Nanobody variants against an NlpE C-terminal OB domain-containing protein

The target is an NlpE C-terminal OB domain-containing protein from Flavobacteriaceae.

Target sequence, possibly one domain of the protein: MKKIVTLLLFIAFVSCKTDQGKPFTGGFVYYADAAVFQVGNAIHGVVLNDKVTEIANQAKAFQKEPTDMVQVEVLGELIPKGANEEGWPYKLKINKVISVTALAQNKNDVIKLGK

Starting nanobody, numbered sequentially rather than by an antibody scheme: EVQLVESGGGLVQPGGSLRLSCAASGRTSRIVAMAWYRQAPGKGRELVAGIFFLGATNYADSVKGRFTISRDNAKNTLYLQMNSLRPEDTAVYYCVANTNFRYFNNPFSPKAYDYWGQGTLVTVSS

Structure prediction before any mutation:
């Protein structure tokens, strides 16, 4: 009984984290005033805020070149781009940075199936 | 500075195939997207196909299903596989590069391509 109550409190505490949006894990790069986030095959823009600067600072430890992506885990929200806005269909608004690590090597594969 | 050198153009019969290559050199880490443009005799330049460094592609409607763009990041080489070629595909084909990181969110904008190769001629004729 008491251990089940403790587990339920832990689940409720995790539920409070969902108020900062959904978890996203993917590739991230920020350079100059632009950023992109890649989750699997999906590419999103990124809302520029202080969390982007936070990631960019941590990413420097893993980058050899300015376009090197890093792997990030964040809490955030997908926001559709504006009707007259250029860009990817959705932008990721980052509310919390969970981790920044090196990106896996499989991103060097450039051969694409045409269809 | 980025340098782009095209190859693989030539004379081919209708229905045939060609593979164009573009070797990129210099500050290639700055490349956000690459593309192929073409210019037929007496016409303006038009986008054929583009590829974002994260893999997203963009094709002109006239080449969808026939042409495939790809890039080998390790070799800094862009390819265009052209199948089912038609006489109207006759043009000088230009390799182009976008090195402007402000265009991460619109990488295929015509304004974004700041480096151009010298072109390779493709002639599709009987």
């Amino acid at each position: 009984m008491k251990k089940i109550v403790t587990l339920l409190l832990f689940i409720a505490f995790v539920s409070c984290k969902t108020d900062q949006g959904k978890p996203f894990t993917g590739g991230f790069v920020y350079y100059a005033d632009a950023a992109v986030f890649q989750v699997g095959n999906a590419i999103h823009g990124v809302v520029l805020n202080d969390k982007v600067t936070e990631i960019a600072n941590q990413a420097k430890a893993f980058q050899k070149e300015p376009t090197d992506m890093v792997q990030v885990e964040v809490l955030g929200e997908l926001i559709p781009k504006g009707a007259n806005e250029e860009g990817w269909p959705y932008k990721l608004k980052i509310n919390k940075v969970i981790s920044v690590t090196a990106l896996a090597q499989n991103k060097n594969d450039v051969i694409k199936l045409g269809k | 500075e980025v340098q782009l050198v095209e190859s693989g153009g030539g004379l081919v019969q209708p229905g045939g195939s060609l593979r164009l290559s573009c070797a990129a050199s210099g500050r290639t880490s700055r490349i956000v997207a690459m593309a192929w443009y073409r210019q037929a005799p007496g016409k303006g330049r038009e986008l054929v196909a583009g590829i974002f460094f994260l893999g997203a592609t963009n094709y002109a409607d006239s080449v969808k299903g026939r042409f495939t763009i790809s890039r080998d990041n390790a070799k800094n080489t862009l390819y265009l596989q052209m199948n089912s070629l038609r006489p109207e595909d006759t043009a000088v084909y230009y390799c182009v590069a976008n090195t402007n990181f402000r265009y991460f969110n619109n990488p295929f904008s015509p304004k974004a391509y700041d480096y151009w190769g010298q072109g390779t001629l493709v002639t599709v004729s009987s």

Every structure and every effect on binding described here comes from computation, and none has been measured.

The first mutant carries F104I in CDR3 and ranks higher than the starting nanobody. Phe104 lies against target Val29, Ala34 and Val36, while Ile104 keeps the Val36 contact and the backbone hydrogen bond to target Trp88. The binder shifts: its Phe53 meets target Met69, its Phe101 reaches Val29, and its Asn105 hydrogen bonds to Trp88. A smaller hydrophobic side chain may let the loops settle more closely. This mutant becomes the reference, the best design so far, on which further substitutions are made.

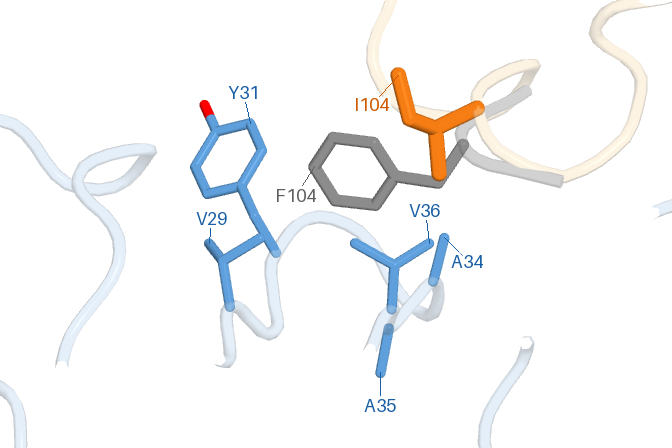
F104I, with the old side chain in gray, the new one in orange, and target Val29, Tyr31, Ala34, Ala35 and Val36 in blue. Each close-up shows one of several predicted models, with close polar atoms joined by dashes; some don't hold up in repeat predictions, and the text doesn't count them.

Combining V32G and M34D in CDR1 leaves predicted affinity about the same. Position 32 has no lasting target contact with either residue, and Asp34 gives up the faint contact of Met34 with target Leu113. The pose moves, and new contacts, including binder Ile31 with target Thr67, may offset the hydrogen bonds that binder Asn105 loses. Neither substitution is kept.

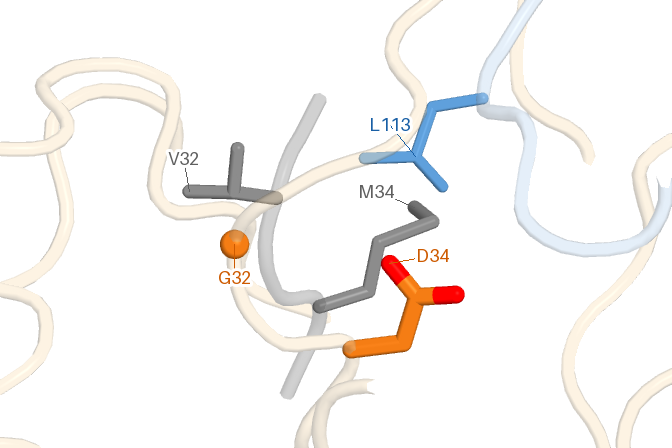
V32G and M34D, shown with target Leu113.

S29E, also in CDR1, ranks about level with the reference and is not carried forward. Ser29 only grazes target Leu113, and Glu29 finds no stable partner. The position seems peripheral enough to accept a longer, charged side chain.

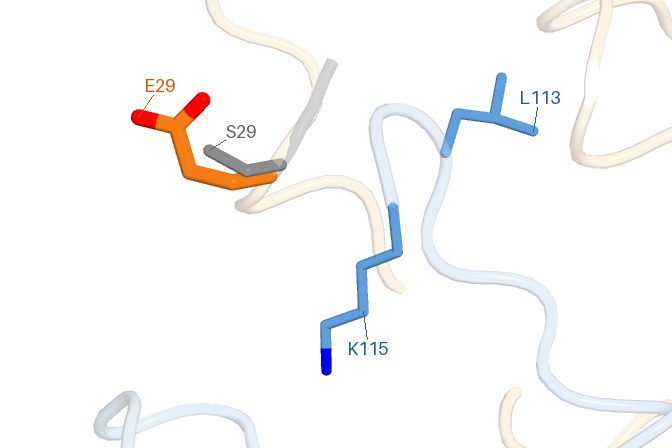
S29E, shown with target Leu113 and Lys115.

With F52R in CDR2, predicted affinity falls sharply. Phe52 rests against both Ile43 and Trp88 of the target, whereas Arg52 retains only Trp88. Arginine can stack on a tryptophan ring, but it is probably a poor replacement for a phenyl ring that also covers an aliphatic side chain.

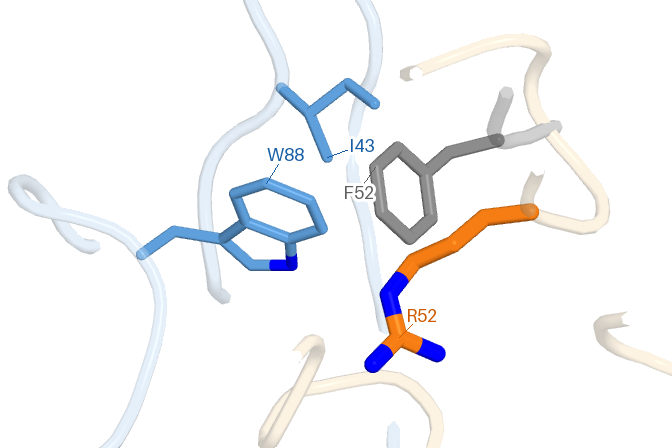
F52R, shown with target Ile43 and Trp88.

The CDR2 substitution L54D is expected to hurt binding severely. Leu54 touches target Gln38, Met69 and Leu103, and its backbone hydrogen bonds to Gln38. The mutant cannot be placed reliably on the target, so its contacts are unknown. One plausible cost is the burial of a short, charged side chain in a partly nonpolar site.

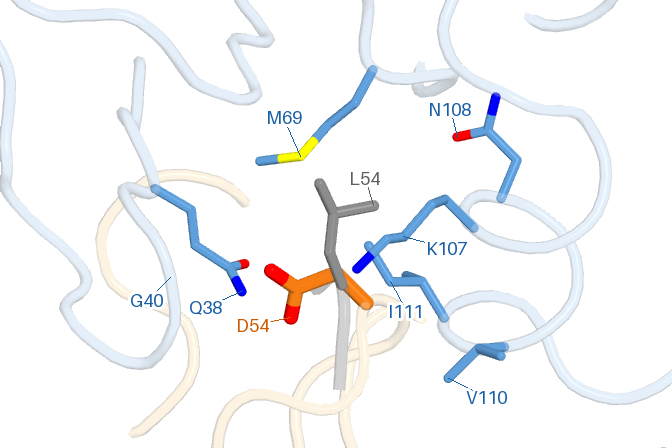
L54D, with the mutant overlaid on the earlier pose near target Gln38, Gly40, Met69 and Ile111.

F101P in CDR3 is inferior by the score. Phe101 spreads across target Val29, Tyr31, Ala34 and Thr67, and the small proline ring reaches only Tyr31 and Thr67. Binder Phe53 also parts from target Met69. The reduced coverage is a likely cause, although proline's restriction of the loop backbone could contribute.

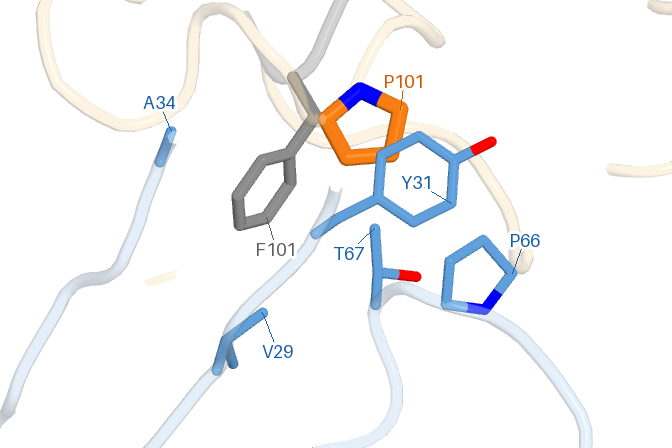
F101P, shown with target Val29, Tyr31, Ala34 and Thr67.

The mutant pairing L54Q in CDR2 with P107I in CDR3 ranks about the same as the reference, which stays in place. Gln54 reproduces leucine's contacts with target Gln38, Met69 and Leu103, including the backbone hydrogen bond, and Ile107 lies against target Trp88 as proline does. Binder Arg30 gains a salt bridge to target Glu65. Both substitutions appear tolerated, though opposing effects could be cancelling.

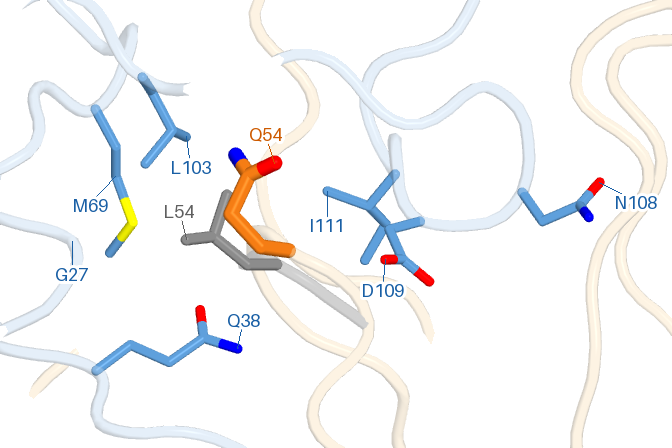
L54Q, shown with target Gln38, Met69, Leu103 and Ile111.

L54F, at the same CDR2 position, ranks lower. Phe54 keeps target Met69 and picks up Val29, but leaves Gln38 and Leu103 and loses the backbone hydrogen bond. The binder changes position, and its Phe53 no longer touches Met69. Hydrophobicity alone appears insufficient here, perhaps because a rigid ring cannot fit where leucine does.

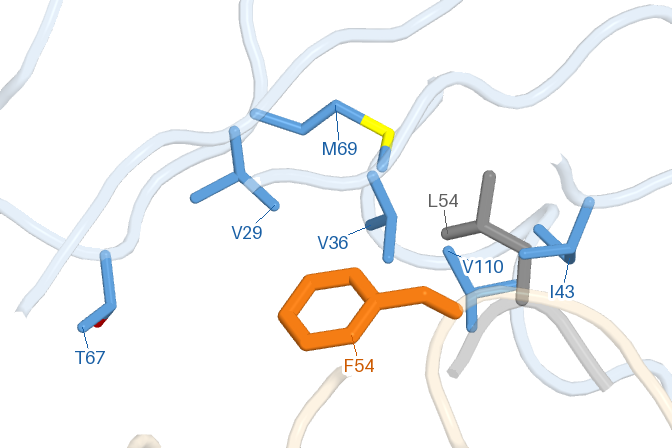
L54F, with the old binder overlaid on the new pose near target Val29, Val36, Ile43 and Met69.

Predicted affinity falls steeply with L54N. Asn54 touches target Gln38 and Ile43, but lacks leucine's backbone hydrogen bond and its contacts with Met69 and Leu103. Asparagine is a methylene shorter than glutamine, which suggests that it holds its polar amide where the site prefers hydrocarbon.

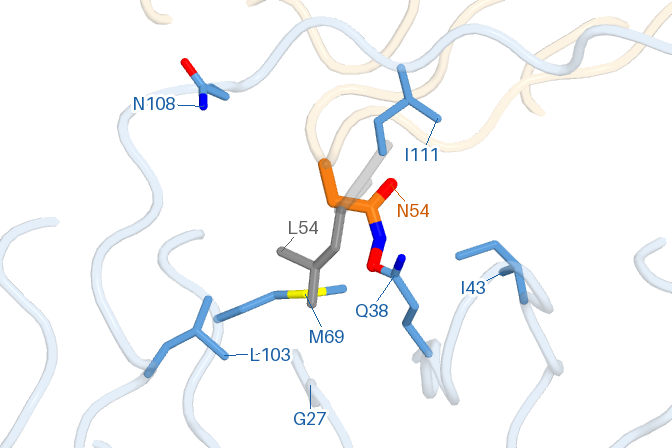
L54N, shown with target Gln38, Ile43, Met69 and Leu103.

L54G is far inferior by the score. Gly54 still makes the backbone hydrogen bond to target Gln38, but has no side chain to set against Gln38, Met69 or Leu103. The hydrogen bond therefore seems unable to make up for the missing side chain, and glycine may also loosen CDR2.

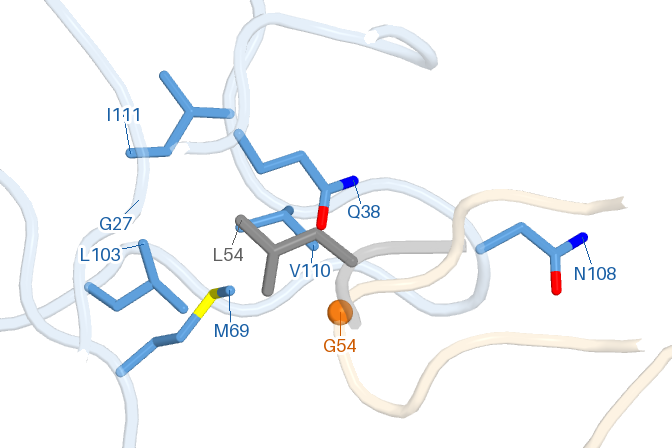
L54G, shown with target Gly27, Gln38, Met69 and Leu103.

In CDR3, F108L is expected to hurt binding. Phe108 leans on target Trp88, while Leu108 makes no persistent contact. Nearby, binder Asn105 loses its hydrogen bonds to Trp88 and the backbone of target Ala35. The aromatic ring may help seat this part of CDR3 against the target loop that carries Trp88.

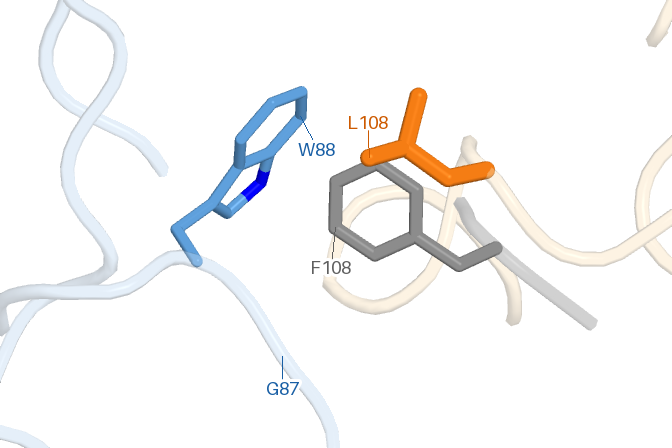
F108L, shown with target Gly87 and Trp88.

With N105D and N106M together in CDR3, predicted affinity rises. Asn105 hydrogen bonds to target Ala35 and Trp88, whereas Asp105 simply touches Ala34. Met106 lies against target Glu86, which Asn106 hardly reaches, and binder Pro107 and Phe108 both gain contact with target Gly87. A closer fit along this target loop may outweigh the lost hydrogen bonds, but the gain cannot be assigned to either substitution alone. The double mutant becomes the reference.

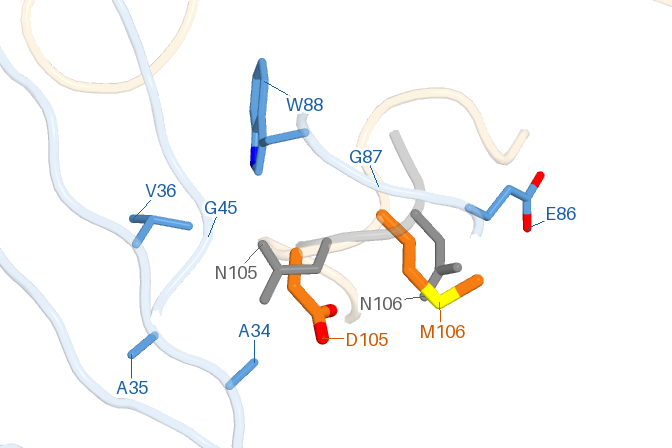
N105D and N106M, shown with target Ala34, Ala35, Glu86, Gly87 and Trp88.

L54R in CDR2 makes little difference to predicted affinity and is not retained. Arg54 keeps contact with target Gln38 and Leu103 but loses Met69. The backbone hydrogen bond to Gln38 passes to binder Phe53, and binder Ser109 gains a hydrogen bond to target Glu86. Arginine's flexible hydrocarbon stem may stand in for leucine while keeping the charge at a distance.

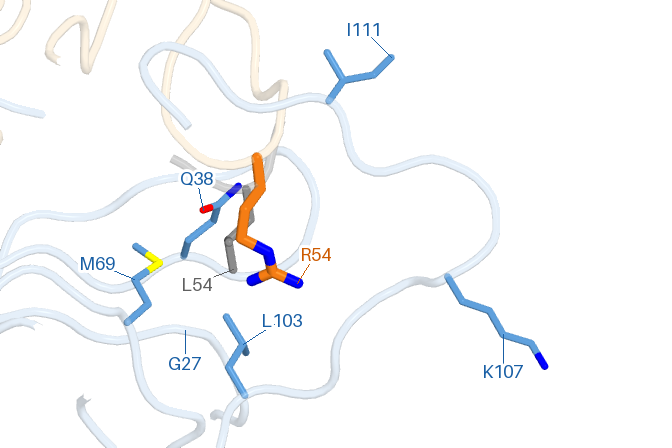
L54R, shown with target Gln38, Met69, Leu103 and Lys107.

I51F in CDR2 is superior by the score. Ile51 touches target Leu113, and Phe51 instead meets Ile111, in the same loop region near the end of the target sequence. Binder Phe101 loses its contact with target Val29. The larger ring may cover this nonpolar stretch better, though the exchange of contacts does not by itself explain the gain. This mutant is the new reference.

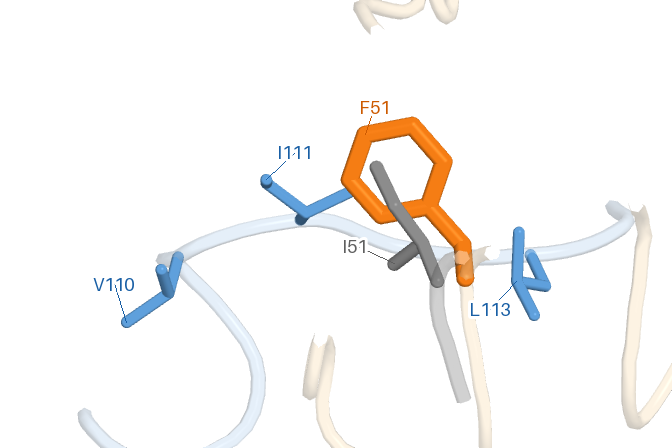
I51F, shown with target Val110, Ile111 and Leu113.

L54N, now made beside Phe51, ranks far lower than the reference. Asn54 hydrogen bonds to target Gln38 and pairs its backbone with that of target Ile111, but leucine's close fit against Gln38, Met69 and Leu103 is gone. Binder Thr57 also loses its backbone hydrogen bond to target Asn41. The new polar contacts, which include a salt bridge from binder Lys111 to target Glu86, apparently cannot repay these losses.

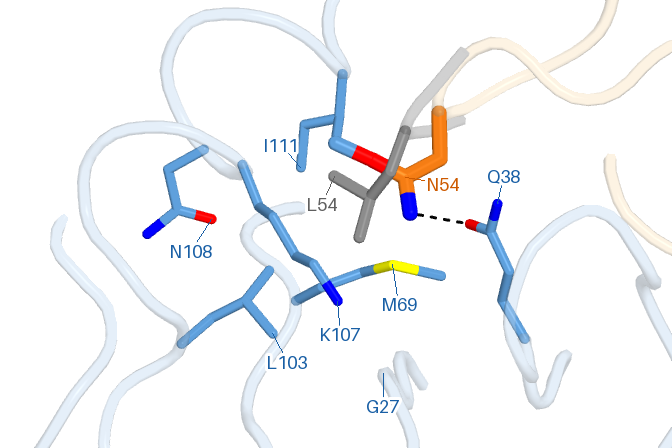
L54N, shown with target Gln38, Met69, Leu103 and Ile111.

F52V in CDR2 is expected to hurt binding greatly. Val52 stays on target Trp88 but does not extend to Ile43 as phenylalanine does. The binder moves, separating its Phe53 from Ile43, its Leu54 from target Leu103 and its Thr57 from target Asn41. Valine is probably too small to span the site and hold the rest of CDR2 in place.

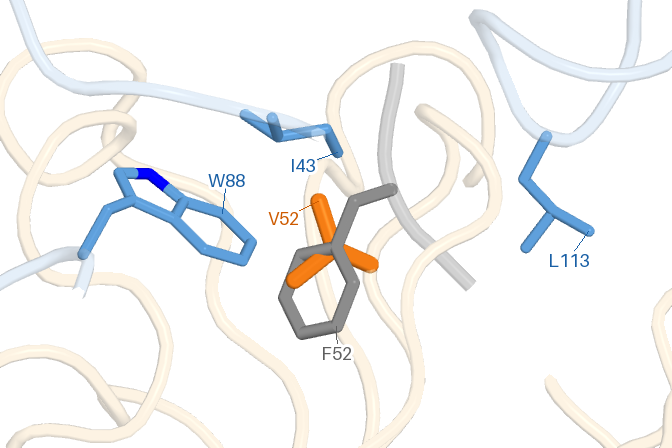
F52V, shown with target Ile43, Trp88 and Leu113.

F52M brings a large fall in predicted affinity. Met52 keeps target Trp88 and loses Ile43, just as arginine and valine do. Since methionine is both long and nonpolar, the shared result suggests that the broad, flat ring of phenylalanine is what allows contact with both target residues.

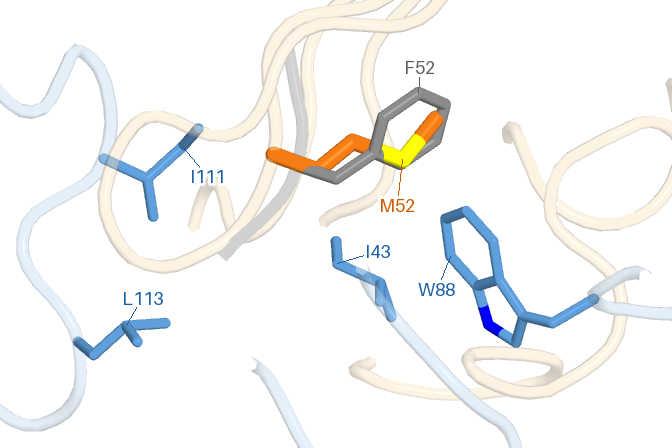
F52M, shown with target Ile43, Trp88, Ile111 and Leu113.

The mutant with F51I and L54I, both in CDR2, ranks far lower. Ile51 only brushes target Ile111, where Phe51 sits firmly. Ile54 keeps target Gln38 and Met69, but trades Leu103 for Ile43 and loses the backbone hydrogen bond as the pose changes. Undoing I51F probably accounts for part of the loss, and branching next to the backbone may suit position 54 poorly, but the two effects are not separated.

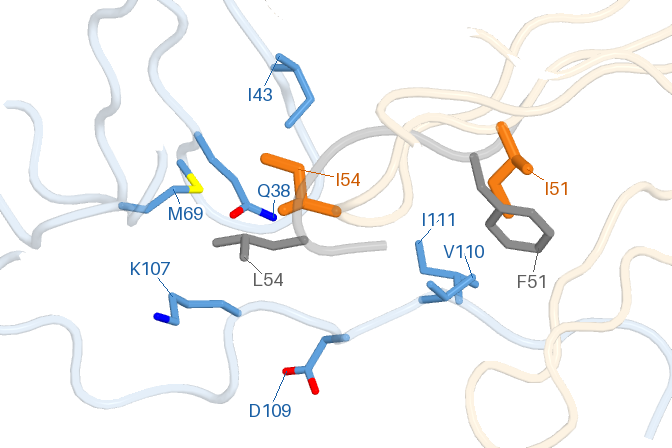
F51I and L54I, shown with target Gln38, Ile43, Met69 and Ile111.

The best design overall carries I51F, F104I, N105D and N106M. It ranks far higher than the starting nanobody, and its interface is predicted with confidence.

Final sequence: EVQLVESGGGLVQPGGSLRLSCAASGRTSRIVAMAWYRQAPGKGRELVAGFFFLGATNYADSVKGRFTISRDNAKNTLYLQMNSLRPEDTAVYYCVANTNFRYIDMPFSPKAYDYWGQGTLVTVSS

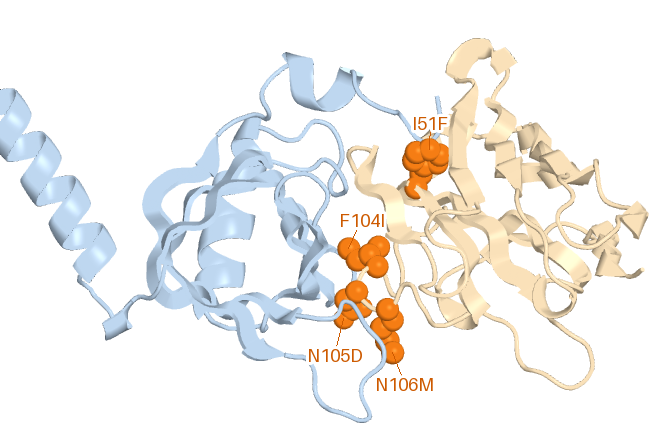
The whole final complex, with the target in pale blue, the binder in pale orange and the side chains that differ from the start as orange spheres.

The predictions favor a largely hydrophobic interface carried by CDR2 and CDR3. In CDR2 they favor phenylalanine at 52, spanning target Ile43 and Trp88, and phenylalanine over isoleucine at 51, against target Ile111. Binder position 54 appears to need a side chain that reaches both Gln38 and Leu103 of the target. Leucine does so, as do arginine and, in a double mutant, glutamine, so shape and reach seem to matter more there than strict hydrophobicity.

In CDR3 the predictions favor Phe101 against target Tyr31 and Thr67, and the compact Ile104 against target Ala34 and Val36, with its backbone bonded to Trp88. They also favor Asp105 and Met106 as a pair, and an aromatic residue at 108 beside the target loop from Glu86 to Trp88. The CDR1 substitutions tried have little predicted effect. The binder changes to avoid are replacing the ring at 52, 101 or 108, and placing glycine, a short polar side chain, phenylalanine or possibly isoleucine at 54.